# Editing a nanobody against a UspA domain-containing protein

Target, a UspA domain-containing protein: MDIDLVLAPVDGSDQSERAAEYAIAVAERYDADLHLLFVIDERLHRDIDSGTVSATAIAEEHRAFTESIRERFHDAHDGVFETSSATAFSETRLMQTPGSVVLDVAEDLNADFIVVPREEGSEEAVGRAATYVIEYASQPVLTV

Starting nanobody, numbered sequentially: EVQLVESGGGLVQAGGSLRLSCVASGIDLDNDDMAWYRQPPGNERDWVATILAELPYYADSVKGRFTVSRDNAKNTLYLQMNSLEPEDTATYYCWDFNHAIWGQGTLVTVSS

Here is the predicted structure of the unmutated complex.
């Protein structure tokens, strides 16, 4: 089994930060690359669209989180570190959820390993992904 | 070398349109959070628009007139500016949040 790319979905929460730290450990162990996926759910989109939070503040938060994880990744490992963002909702698709988006991105990137936080209730986008990812992923999944 | 280069600025009459381009080299834009900013003469840089995960968000002053898009095949971010007003006169910059880099800017002048 070759593990070349680890995917860690994140939303800026403490749980997703912990998951990202375990993803670093996995990537180091297998000499693999790491990809962080920021998940934007419908609740966050609505808050940005209504002006409750600013899009720039969210992008700055993502950058700060990314820089923190990048430093730790490169302190531990020389692999490639990349990030992206994806939406976990659709006006036209009933099944575009945090879990389904994580698996779609894993397929598109050819990720070999997925690290997600444990499910902690309905409030956290990435936490809501865990059960679905465990049930339907073809890759090894670590929940933390 | 990583850089962003804006182009497409120029002189346009009020009510006109321009399309700005921000071309990246040394990085791949299709996964990055990005923004457009503008700096009116003698003033600070103002936020224009941000794109998160293909979702664009706009400053109130440009909403309905400006549209952000990207073309992954060309590694380019666009700003389509319609119904231009003299108050839109500024140097326009693109910003990549993920790589923390600015473009060099392109000047837009809207005459009345």
């Amino acid at each position: 089994m070759d593990i070349d790319l680890v995917l860690a979905p994140v939303d800026g929460s403490d749980q997703s930060e912990r998951a990202a730290e375990y993803a670093i450990a996995v990537a180091e162990r297998y000499d693999a690359d790491l990809h962080l996926l920021f998940v934007i759910d419908e609740r966050l989109h609505r808050d940005i669209d209504s002006g409750t939070v600013s899009a720039t503040a969210i992008a700055e938060e993502h950058r700060a989180f990314t820089e923190s994880i990048r430093e730790r990744f490169h302190d531990a490992h020389d692999g490639v570190f990349e990030t992206s963002s994806a939406t976990a909702f659709s006006e036209t698709r009933l099944m575009q959820t945090p879990g389904s988006v994580v698996l779609d991105v894993a397929e598109d990137l050819n990720a070999d390993f997925i690290v997600v936080p444990r499910e902690e209730g309905s409030e956290e986008a990435v936490g809501r992904a865990a059960t679905y990812v465990i049930e339907y992923a073809s890759q090894p999944v670590l929940t933390v | 070398e990583v850089q962003l280069v804006e182009s497409g600025g120029g002189l346009v009459q009020a009510g006109g349109s321009l399309r700005l381009s921000c071309v990246a080299s040394g990085i791949d834009l299709d996964n990055d959070d990005m923004a457009w900013y503008r700096q009116p003469p003698g003033n600070e840089r103002d936020w224009v628009a941000t794109i998160l995960a293909e979702l664009p968000y706009y400053a109130d002053s440009v909403k309905g007139r400006f549209t952000v898009s990207r073309d992954n095949a060309k590694n380019t971010l666009y700003l389509q500016m319609n119904s231009l007003e003299p108050e839109d006169t500024a140097t326009y910059y693109c910003w990549d949040f993920n790589h923390a880099i600015w473009g060099q800017g392109t000047l837009v002048t809207v005459s009345s």

All structures and binding effects described here, however plausible, are computed predictions rather than measurements.

## D33N and L52P

The predicted outcome for D33N in CDR1 with L52P in CDR2, compared with the starting design, is a large loss. D33 hydrogen-bonds to target H62 and S85, while L52 rests against target I40, A55, I58 and A59. The mutant cannot be placed reliably, so its contacts are unknown. Proline may distort the loop, but either edit could be responsible.

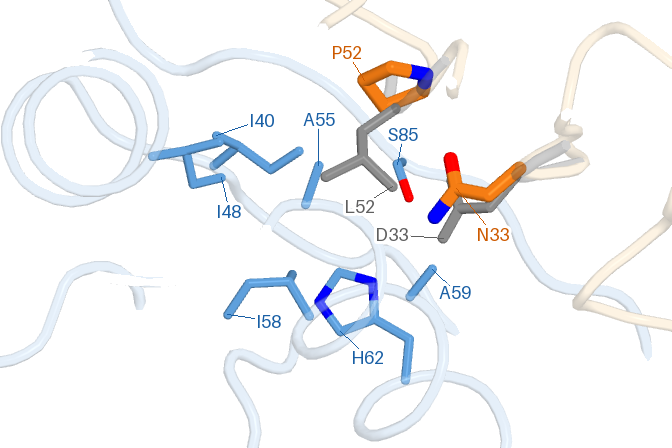
D33N and L52P overlaid on the earlier pose near target I40, H62 and S85, with old side chains gray, new ones orange and target residues blue. In every panel, a dashed line is a polar contact in that particular model; some don't hold up in repeat predictions, and the text doesn't count them.

## T50P and N98D

With T50P in CDR2 and N98D in CDR3, the modelled complex stays about as stable as before. P50 touches target A55 and A59 but cannot keep threonine's hydrogen bond to T56. D98 trades a hydrogen bond to target T83 for simple contact and a backbone bond to R70. The pose shifts, and gains and losses may cancel. Neither edit is kept.

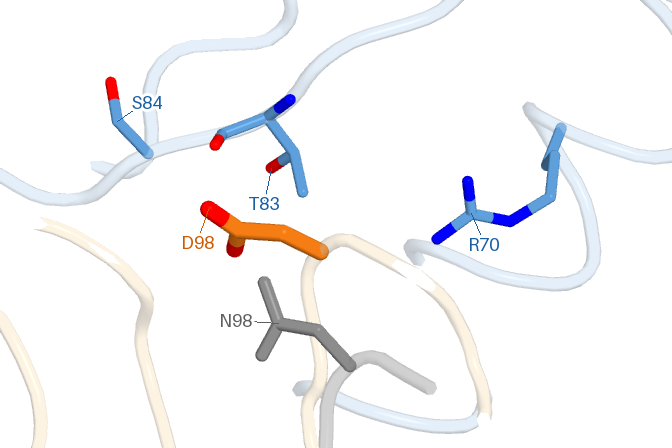
N98D beside target R70, T83 and S84.

## D33Y and Y57F

In predicted binding, D33Y with Y57F in CDR2 is neither a gain nor a loss. Y33 retains the hydrogen bond to target H62, loses the one to S85, and lays its ring against I40 and A59. F57 still contacts target H45, I48 and A55, but lacks the hydroxyl that bonded to H45. Added packing may offset lost hydrogen bonds. The starting design stays.

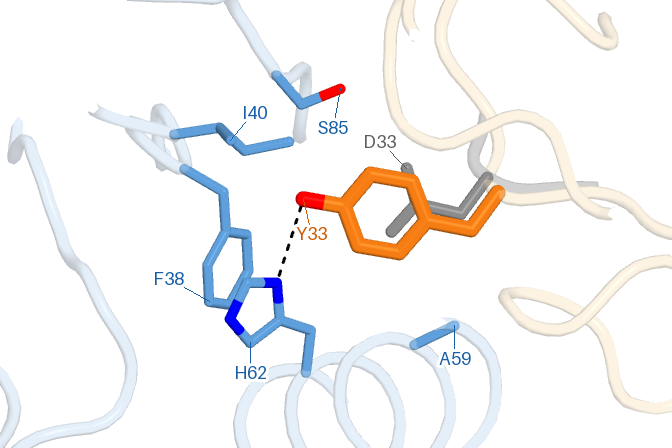
D33Y among target F38, I40, A59, H62 and S85.

## F97Y

F97Y modifies CDR3, and predicted affinity rises. Both rings lie against target A59 and E60, while binder W47 and T50 lose their hydrogen bonds to target T56. A hydroxyl may suit this charged stretch of helix, but the contacts do not explain the gain. This mutant becomes the best design so far.

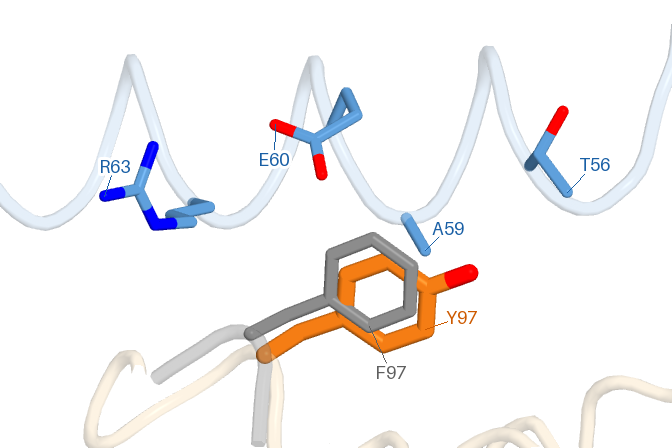
F97Y beside target T56, A59, E60 and R63.

## L55S

The computed outcome for L55S in CDR2, against the best design so far, is a wash. Leucine contacts target H45, T87 and F89, whereas the smaller serine hydrogen-bonds to H45. That bond may compensate for the lost packing. L55 stays.

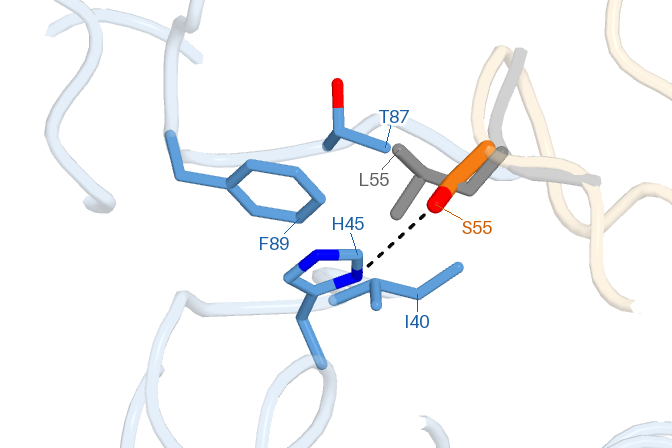
L55S near target I40, H45, T87 and F89.

## N31Q and L52P

Owing to N31Q in CDR1 together with L52P, the predicted complex weakens sharply. N31 makes a backbone-to-backbone hydrogen bond with target S85, and L52 nestles against I40, I58 and A59. No dependable arrangement emerges for the mutant, which is dropped. Suspicion falls on L52P, common to both collapses, though it is not tested alone.

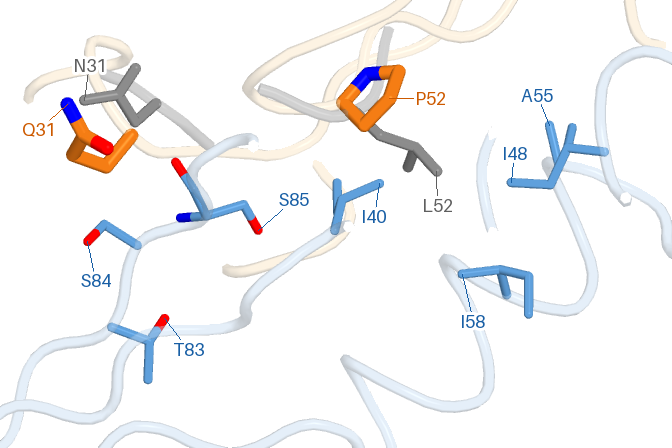
N31Q and L52P overlaid on the earlier pose near target I40, I58 and S85.

## D33T and T50W

For modelled binding, D33T with T50W is a step backward. T33 keeps the hydrogen bond to target S85 but not to H62. Where T50 touches only target A55, tryptophan reaches I40, I58, A59 and H62. The pose shifts, pulling binder L52 off I58 and A59 and breaking N31's backbone bond. The bulky ring may be displacing useful contacts, and the pair is discarded.

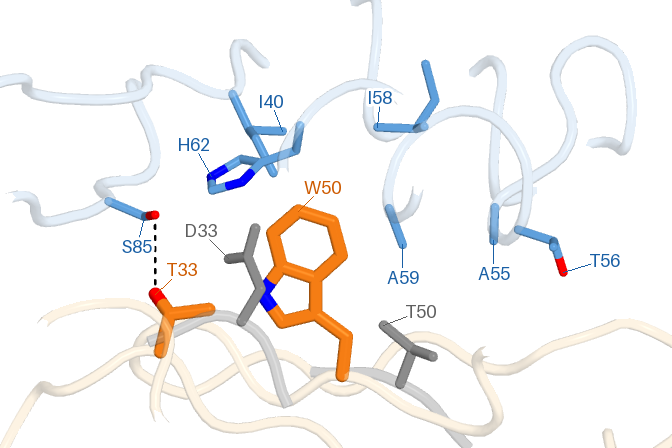
D33T and T50W near target I40, I58, A59, H62 and S85.

## A53G

A53G trims CDR2, and expected affinity holds steady. Alanine sits against target S85 and A86, while glycine only grazes S85. Binder N31 and N98 gain hydrogen bonds to the target backbone nearby. The methyl group seems dispensable, but this mutant is not adopted.

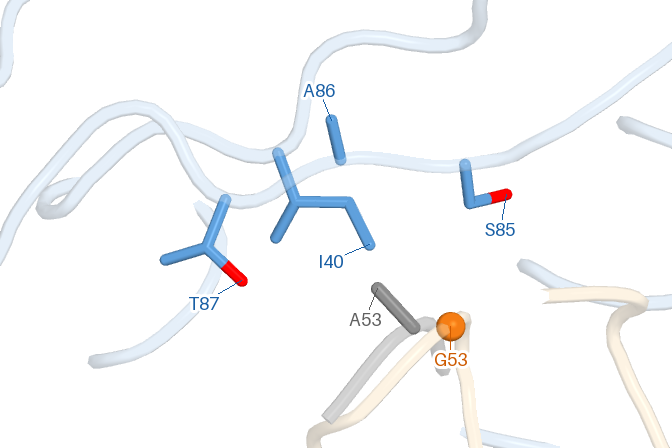
A53G beside target S85, A86 and T87.

## A53G and A100S

The predicted result of A53G with A100S in CDR3 is a gain. G53 again gives up most contact with the target strand. A100 hardly reaches target R63, but serine's hydroxyl hydrogen-bonds to it, and the rings of binder W95 and Y97 also settle against that arginine. Since A53G alone is neutral, A100S probably drives the improvement. Both edits carry forward.

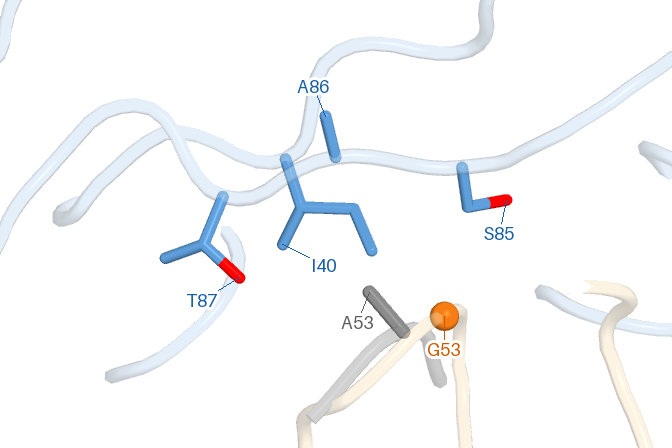
A53G in the double mutant, near target I40, S85, A86 and T87.

## L55T and Y97D

With L55T and Y97D, the computed complex weakens. T55 loses leucine's contact with target F89 and only brushes H45 and T87. D97 abandons tyrosine's contacts with target A59, E60 and R63, and, despite a backbone bond to R70, lies near negatively charged E67. Repulsion and lost packing could both contribute as the pose shifts. Neither edit is kept.

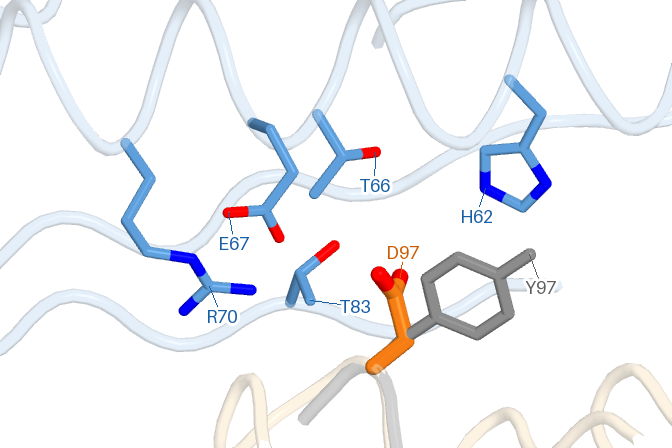
Y97D near target E67 and R70, with the old binder overlaid on the new pose.

## L55N

In predicted binding, L55N is a step down from the best design so far. Asparagine loses target F89 and scarcely meets T87, while binder T50 leaves target A55. Unlike the earlier serine, it finds no hydrogen bond to target H45, which may leave the lost hydrophobic contact uncompensated. L55 remains.

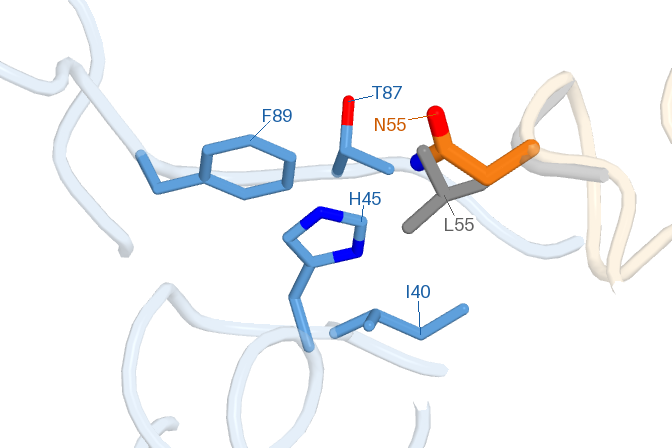
L55N near target I40, H45, T87 and F89.

## L52D and S100G

L52D and S100G alter CDR2 and CDR3, and predicted affinity falls steeply. Aspartate replaces the leucine facing target I40, I58 and A59 with a charge, and glycine removes the hydroxyl that bonds to R63. The mutant has no trustworthy placement and is dropped. Burying a charge in a hydrophobic patch is probably costly, though the effects cannot be separated.

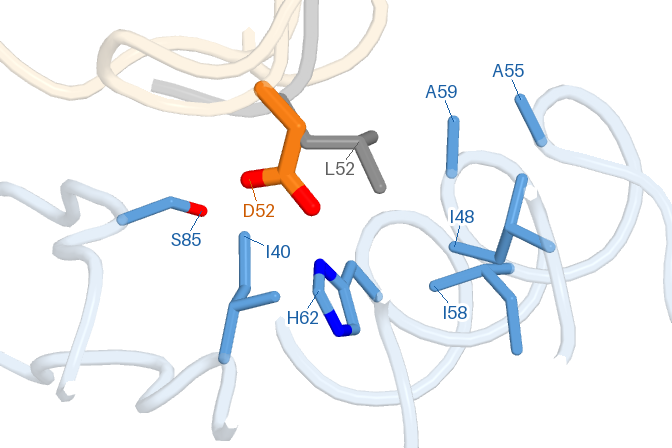
L52D overlaid on the earlier pose near target I40, I58 and A59.

## D30I and T50I

The modelled outcome for D30I in CDR1 with T50I is essentially a tie. Either residue at binder position 30 only skims the target around S84. I50 keeps threonine's contact with target A55 and adds T56, plausibly fitting because both side chains are compact and branched. The best design so far is unchanged.

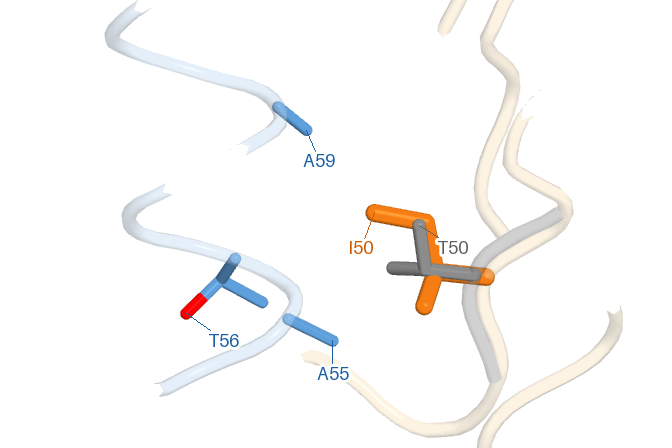
T50I beside target A55, T56 and A59.

## L55A and Y57F

Owing to L55A combined with Y57F, the predicted complex loosens. Alanine falls short of target F89. F57 loses the hydrogen bond to target H45 and swaps contact with A55 for I40. The pose shifts, costing binder N31 its bond to target S85 and D33 its bond to H62. The two CDR2 side chains may jointly steady the binder, and both are left as they were.

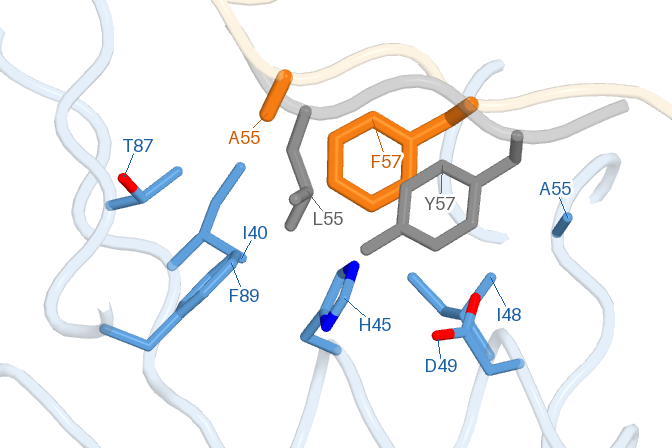
L55A and Y57F near target I40, H45, I48, A55 and F89.

## N31G and N98F

For expected binding, N31G with N98F is an improvement over the best design so far. G31 preserves the backbone bond to target S85, which needs no side chain. F98 gives up asparagine's hydrogen bonds to target T83 but keeps the backbone bond to R70, and its ring fits against F38, H62, T66, T83 and S84. Filling this space between helix and sheet is a plausible explanation, although neither edit is tested alone. Both are kept.

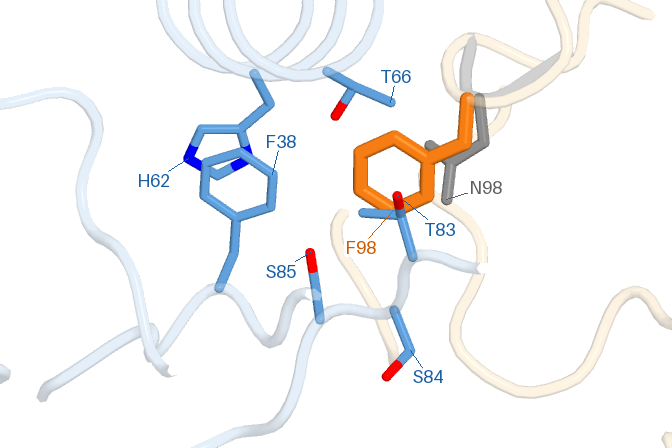
N98F among target F38, H62, T66, T83 and S84.

## The resulting design and what the target favors

The best design overall carries N31G, A53G, F97Y, N98F and A100S. It has a confidently modelled interface and is predicted to bind far better than the start.

Final sequence: EVQLVESGGGLVQAGGSLRLSCVASGIDLDGDDMAWYRQPPGNERDWVATILGELPYYADSVKGRFTVSRDNAKNTLYLQMNSLEPEDTATYYCWDYFHSIWGQGTLVTVSS

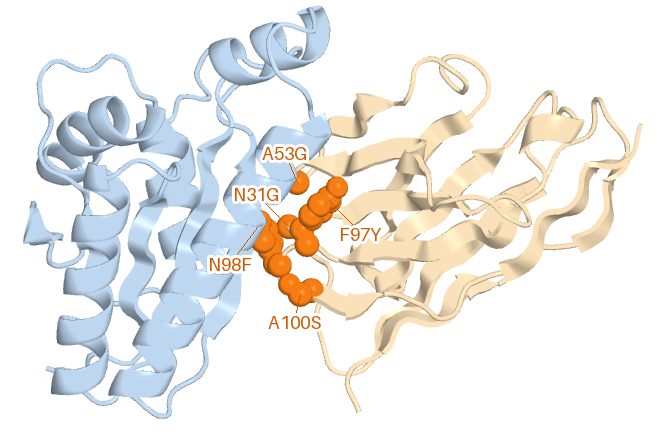
The final complex, with the target pale blue, the binder pale orange and the changed side chains as orange spheres.

The predictions favor a hydrophobic CDR2, with L52 against target I40, I58 and A59, L55 reaching F89, and Y57 contacting H45, I48 and A55. A compact residue suits binder position 50. In CDR1, the backbone at position 31 pairs with target S85, while D33 hydrogen-bonds to H62 and S85.

In CDR3, they favor tyrosine at 97 beside target A59 and R63, an aromatic ring at 98 near F38 and H62, and a small hydroxyl-bearing residue at 100, where the final serine bonds to R63 and E67.

The predictions argue against asparagine at binder position 55, although serine is tolerated there. On evidence from paired edits, they also disfavor proline or aspartate at 52, tryptophan at 50, threonine or alanine at 55, and a negative charge at 97 near target E67.